User: Which surface does this nanobody cover on its target, a DUF6455 family protein from Paracoccaceae?

Target: MTHPLGDIRHHFMLSQSMAKVIGADLAHAVHEGRLSQQDWSDAVTRCRGCDWAQACEDWLVAQGEADAAAPATCANAALFRRLAS

Starting nanobody: QVQLVESGGSLVQPGGSLRLSCAASGRIDDDYIVGWFRQAPGKEREFVAAILWIFGRTNYADSAKGRFTLSRDNTKNTVYLQMNSLKPDDTAVYYCAAIELGKRIRNEEAYKYWGQGTQVTVSS

Structure prediction before any mutation:
């Protein structure tokens, strides 16, 4: 349970950073029709509601030293993993 | 076009503490990680610690865990490496470096910007 929702600027940047490290090229996905603007807005909202932002940030800084798959704590892991393929 | 300058290297006794600084000549892009490496005489350069600039999250080599703390000051474009419980084995030239997010922090060849280094000597 998250109350209140996390900061929108922080979580927008966190979501972009997670996508980048997972290898999900968001701009390319939009051009290919694999990610809509609504899909992206929903992803950022999921991140804002997530209690585990710090665990994702820890994963980000570890880059390539851990499993390349998205961490289990990331609310957008399944999305970003699909977009990375 | 970012220049990194280390400072704070000194001679200290075993068990002592020292804080290194890495000042950037301009604003570090939000998607960079700042790392510290060190090179002891006759040894290869090794990763010490890294901090993700945008969020301030850190990652440490095993040799640094529990003794070193990496932090940042956004207003000064500066990263600090606080080193405690120093041992003679910590004697080295310490280098500050920056790498783009999404690259391996332990791969020194991937680092885009490097400082000139600052000498730390731990000796009685």
């Amino acid at each position: 349970m998250t109350h209140p929702l996390g900061d929108i600027r922080h979580h927008f940047m966190l979501s972009q950073s997670m996508a980048k490290v997972i290898g999900a090229d968001l701009a390319h996905a939009v051009h290919e029709g694999r990610l809509s603007q609504q899909d992206w807005s929903d992803a950022v909202t999921r991140c804002r509601g997530c209690d585990w932002a710090q665990a994702c940030e820890d994963w980000l800084v570890a880059q390539g030293e851990a499993d390349a798959a998205a961490p289990a704590t990331c609310a957008n892991a399944a999305l970003f993993r699909r977009l990375a393929s | 076009q970012v220049q990194l300058v280390e400072s704070g290297g000194s001679l200290v006794q075993p068990g002592g503490s020292l804080r290194l600084s890495c000042a950037a000549s301009g604003r570090i892009d939000d998607d960079y990680i700042v790392g510290w490496f060190r090179q002891a005489p006759g040894k290869e350069r090794e990763f010490v610690a890294a901090i993700l600039w945008i969020f301030g999250r850190t990652n440490y080599a095993d040799s640094a865990k529990g003794r070193f703390t990496l932090s940042r000051d956004n207003t000064k474009n500066t990263v600090y490496l606080q080193m405690n419980s120093l041992k003679p084995d910590d004697t080295a030239v310490y280098y500050c470096a920056a790498i783009e997010l999404g690259k391996r922090i332990r791969n020194e060849e991937a680092y885009k910007y490097w400082g000139q280094g600052t000498q730390v000597t731990v000796s009685s």

Model: It covers a mostly helical face, around target residues 10–21 and 54–61. The binder's CDR2 lies against target Met13, Leu60 and Val61, with CDR1 and CDR3 alongside. Numbering is sequential along each chain, rather than by antibody convention. All structures and outcomes here are computed predictions, untested by experiment.

User: With that nanobody as the template, what does Phe55Val/Gly102Pro do?

Model: The mutant is predicted to bind far more weakly, with no reliable pose. In CDR2, Phe55 packs against target His10, Met13, Leu14 and Glu57. Valine may be too short to do the same, though proline could also distort CDR3.

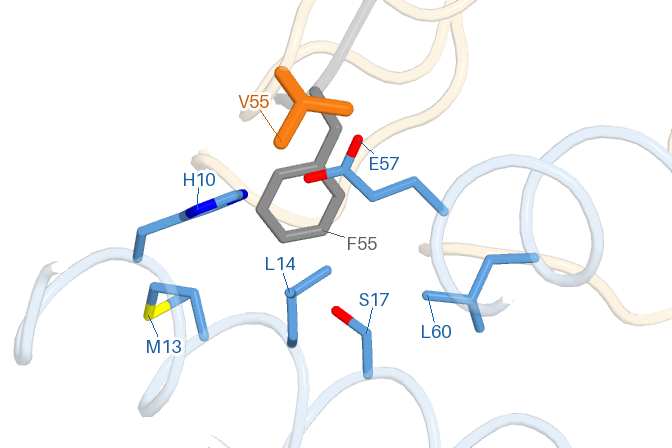
Phe55Val near target His10, Met13 and Leu14, with the old side chain gray, the new one orange and target residues blue. Throughout, dashed lines are the polar contacts of just the one model drawn; the description keeps to bonds found in a majority of the models.

User: And Leu52Phe/Ile54Tyr/Ile105Phe?

Model: This one is predicted to bind more tightly and becomes the template. The pose shifts. Phe52 keeps leucine's contacts with target Leu60 and Val61, while Tyr54 extends beyond target Met13 to Arg9 and His10, hydrogen-bonding to the histidine. In CDR3, Phe105 packs against target Gln63 and Gly64, where isoleucine only grazed Val61. Binder Asp30 also gains a salt bridge to target Arg9. The rings plausibly cover more surface, but none can be credited individually.

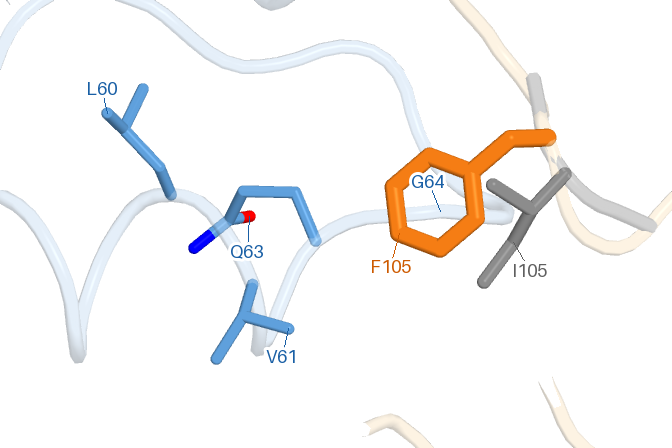
Ile105Phe near target Gln63 and Gly64, with the old binder overlaid on the new pose.

User: What about Gly102Ser alone?

Model: It is predicted to bind more weakly. Glycine brushes target Lys20, whereas serine makes no lasting contact. Neighboring binder Leu101 loses target Val21 and binder Lys103 changes partners, suggesting that CDR3 rearranges.

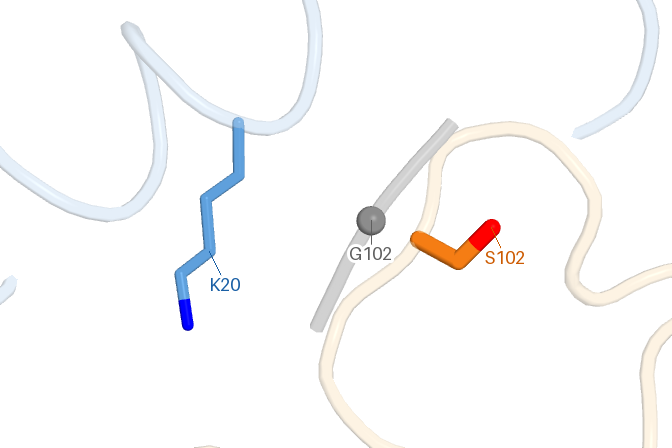
Gly102Ser beside target Lys20.

User: How does Asp30Tyr/Asp31Glu/Phe105Glu fare?

Model: The mutant is predicted to bind much more weakly. Both CDR1 salt bridges, to target Arg9 and Lys20, disappear, although Tyr30 packs along the helix. Glu31 keeps its charge yet hardly reaches the lysine, so geometry seems to matter. Glu105 loses the ring's contacts.

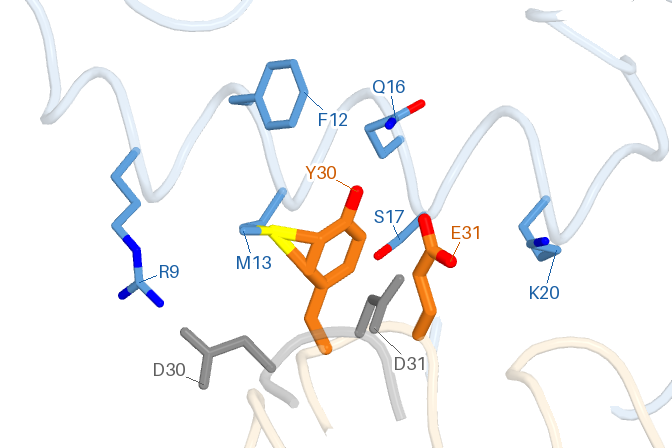
Asp30Tyr/Asp31Glu near target Arg9, Met13 and Lys20.

User: Tyr54Phe/Asn59Phe/Phe105Leu?

Model: These mutations give a design predicted to bind more weakly. Phe54 loses target His10, and Phe59 trades hydrogen bonds to the backbone of target Val61 and Gln63 for packing. Leu105 only skims the loop that phenylalanine covers. Any of these could contribute.

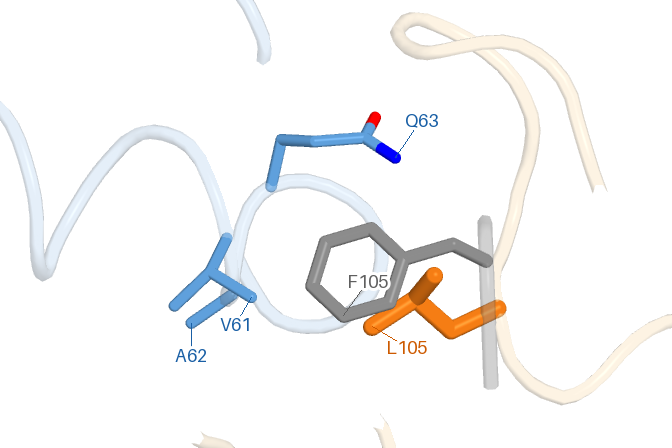
Phe105Leu near target Val61 and Gln63, with the old binder overlaid on the new pose.

User: What happens with Gly102Ser/Ala110Arg?

Model: The pair is predicted to bind more tightly and is carried forward. Ser102 grazes target Lys20 and Val21, and binder Asp31 and Glu100 gain packing against that lysine, though binder Tyr54 loses its hydrogen bond. Since serine alone fares worse, Arg110 appears to make the difference. Neither alanine nor arginine there holds a target contact, so its effect may be indirect.

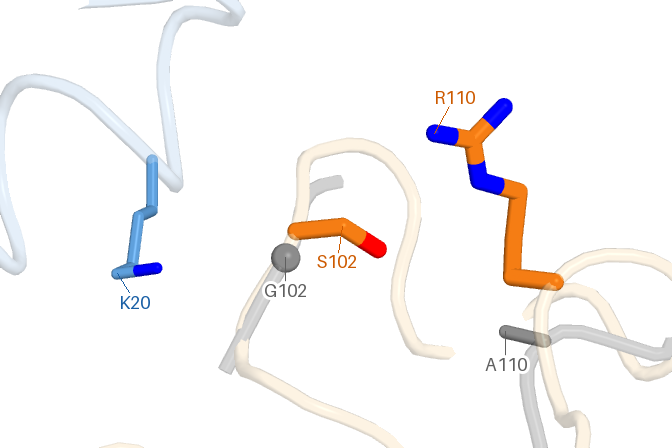
Gly102Ser/Ala110Arg, with target Lys20 drawn.

User: And Ile99Ala?

Model: It too is predicted to bind more tightly, making it the new template. Neither side chain at this CDR3 position has a stable target contact, and a little packing is lost elsewhere. The contacts do not explain the gain.

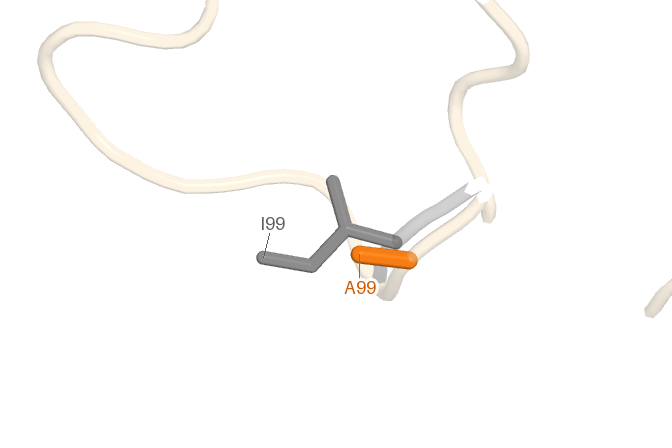
Ile99Ala, with no target residue close enough to draw.

User: What does Phe52Tyr do?

Model: With the added hydroxyl, the binder is predicted to bind more weakly. Tyr52 hydrogen-bonds to target Ser17 and keeps Val61, but leaves Leu60. The polar bond apparently does not repay the lost hydrophobic packing.

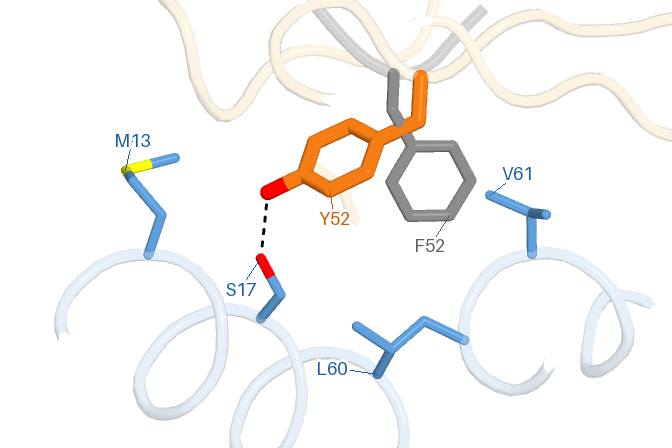
Phe52Tyr among target Ser17, Leu60 and Val61.

User: How about Asp30Phe/Tyr54Ser/Lys103Thr?

Model: This mutant is predicted to bind far more weakly. Phe30 cannot form the salt bridge to target Arg9, and little Ser54 gives up tyrosine's packing on the same helix. Thr103 exchanges a backbone hydrogen bond with target Lys20 for a hydrogen bond to target Asp67 and nearby packing, seemingly too little to compensate.

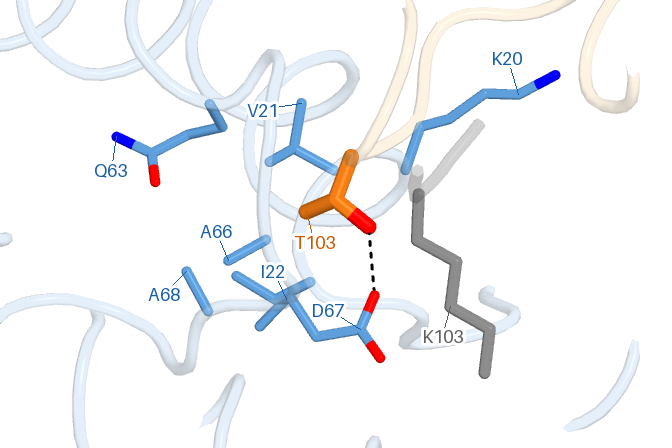
Lys103Thr near target Lys20, Val21 and Asp67.

User: Phe55Trp/Leu101Glu/Phe105Tyr?

Model: It is predicted to bind much more weakly, despite new hydrogen bonds. Trp55 and Tyr105 retain the old rings' contacts, adding bonds to target Ser17 and the Val61 backbone, respectively. Glu101 also bonds to target Ser17 but loses Val21, and binder Phe52 loses target Leu60. Placing a charge where leucine packed may be costly, though that mutation is not isolated.

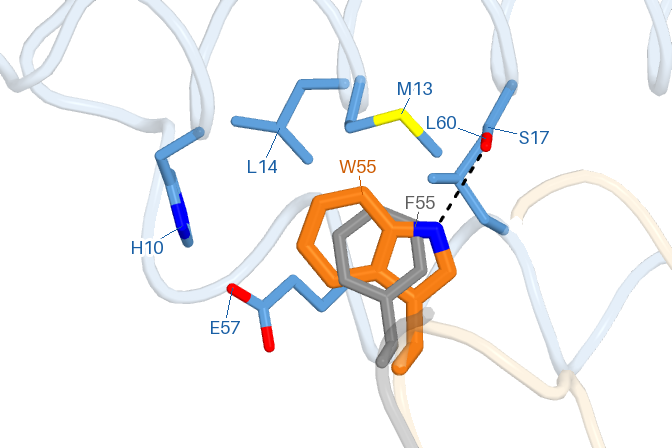
Phe55Trp among target His10, Met13, Leu14 and Ser17.

User: What about Asp30Met/Tyr54Arg/Thr58Arg?

Model: The design is predicted to bind far more weakly, and its placement is uncertain. Met30 removes the charge paired with target Arg9, while Arg54 could repel that same residue. Thr58 only brushes target Val61, so its role is unclear.

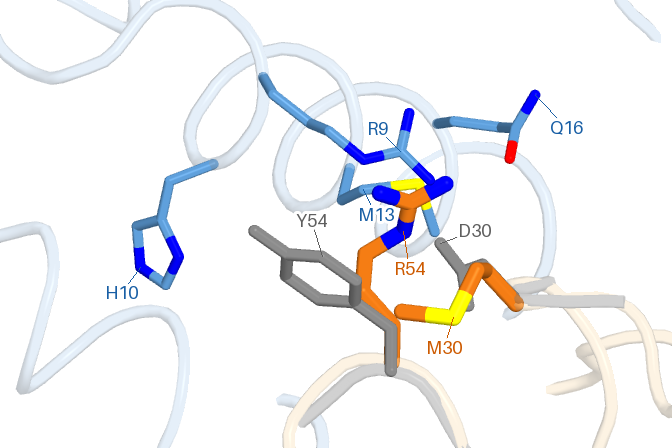
Tyr54Arg/Asp30Met near target Arg9, His10 and Met13, with the mutant overlaid on the template's pose.

User: And Phe52Gly/Leu101Gln?

Model: Together they yield a mutant predicted to bind much more weakly, without a dependable pose. Glycine has no side chain to cover target Leu60 and Val61, and glutamine puts a polar group where leucine meets target Val21. Both probably erode the hydrophobic center.

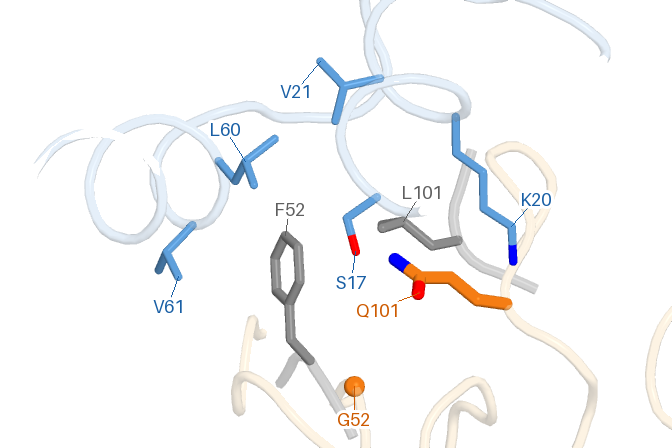
Leu101Gln/Phe52Gly near target Val21, Leu60 and Val61.

User: How does Tyr54Gln/Phe55Val/Arg104Gln do?

Model: It is predicted to bind far more weakly, and no convincing complex emerges. The mutations remove the adjacent rings on target His10 and Met13, plus the charge that pairs Arg104 with target Asp67. Their separate costs are unknown.

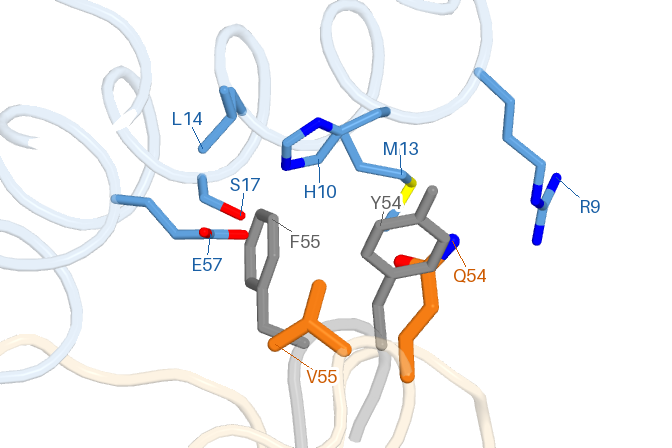
Phe55Val/Tyr54Gln near target His10, Met13 and Leu14.

User: What of Tyr54Gln/Phe105Ser?

Model: This pair is also predicted to bind much more weakly, with the pose unresolved. In the template, Tyr54 rests on the target's Arg9–Met13 stretch and Phe105 on its Gln63–Gly64 loop. Smaller polar side chains likely loosen both sites.

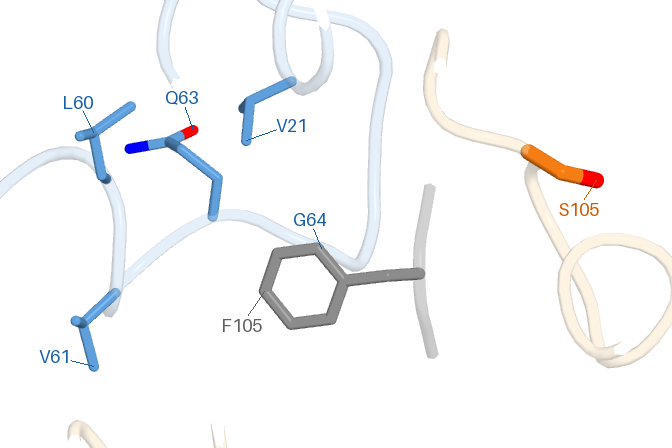
Phe105Ser near target Gln63 and Gly64, with the mutant overlaid on the template's pose.

User: Asn59Trp/Lys103Tyr/Phe105Gln?

Model: The mutant is predicted to bind far more weakly, in a shifted pose. Trp59 packs near target Val61 without asparagine's hydrogen bonds, Tyr103 reaches toward target Ala24 and Asp25, and Gln105 lets go of the target. Binder Asp30 loses its salt bridge too. The bulky rings may displace the binder.

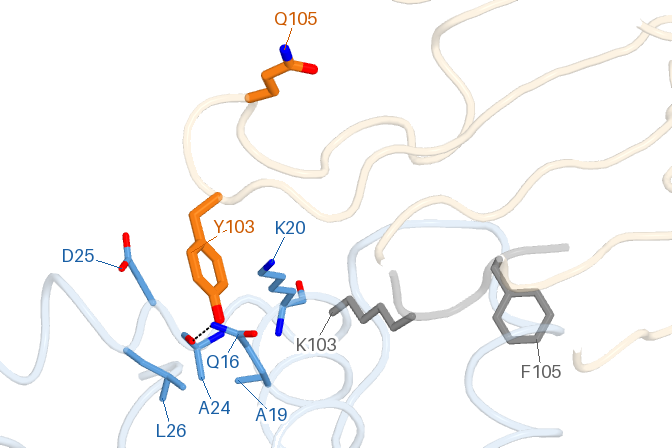
Lys103Tyr/Phe105Gln, with target Lys20, Ala24 and Asp25 drawn and the old binder overlaid on the new pose.

User: And Lys103Trp/Arg104Tyr/Arg106Asn?

Model: Stripped of these positive charges, the binder is predicted to bind much more weakly. Trp103 packs on target Val21 but loses the backbone bond to Lys20. Tyr104 reduces the salt bridge with target Asp67 to a hydrogen bond, and Asn106 loses both the bridge to target Glu65 and the backbone bond to Gly64. This acidic loop seems to prefer basic partners.

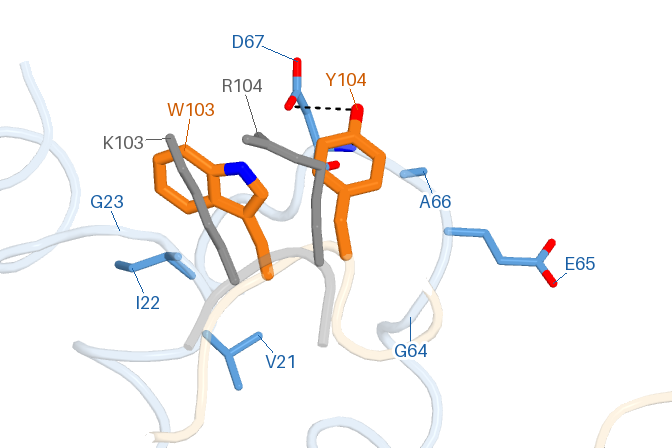
Lys103Trp/Arg104Tyr near target Val21, Glu65 and Asp67.

User: Which design comes out best, and what does this target want?

Model: The best carries Leu52Phe/Ile54Tyr/Ile99Ala/Gly102Ser/Ala110Arg/Ile105Phe. It is predicted to bind far more tightly than the starting nanobody, with a confidently modelled interface.

Final nanobody: QVQLVESGGSLVQPGGSLRLSCAASGRIDDDYIVGWFRQAPGKEREFVAAIFWYFGRTNYADSAKGRFTLSRDNTKNTVYLQMNSLKPDDTAVYYCAAAELSKRFRNEERYKYWGQGTQVTVSS

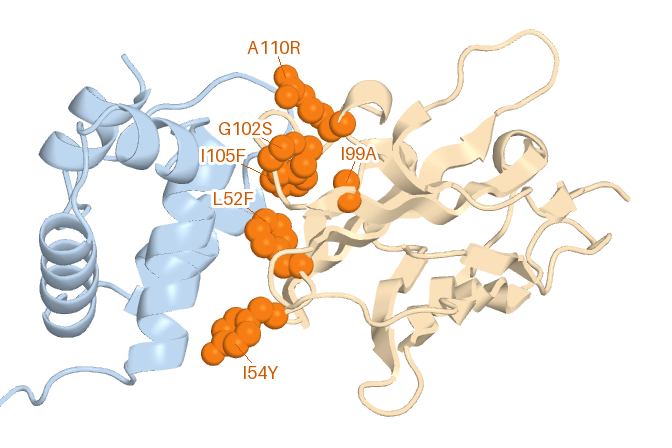
The final complex, with the target pale blue, the binder pale orange and the changed side chains as orange spheres.

The predictions favor a hydrophobic, largely aromatic center: binder Phe52 on target Leu60 and Val61, Tyr54 and Phe55 on target His10 and Met13, Leu101 on target Val21, and Phe105 on target Gln63 and Gly64. Around it they favor complementary charges. Binder Asp30, Asp31 and Glu100 face target Arg9 and Lys20, while binder Arg57, Arg104 and Arg106 face target Glu57, Asp58, Asp67 and Glu65. Binder Asn59 and the CDR3 backbone add hydrogen bonds to the target's backbone. Binder Ala99, and Ser102 together with Arg110, are also favored, for reasons the contacts leave open.

The predictions argue against shrinking the central rings, removing the surrounding charges, or trading hydrophobic packing for a hydrogen bond. Most of that evidence comes from combined mutations, so the overall pattern is firmer than the verdict on any single position.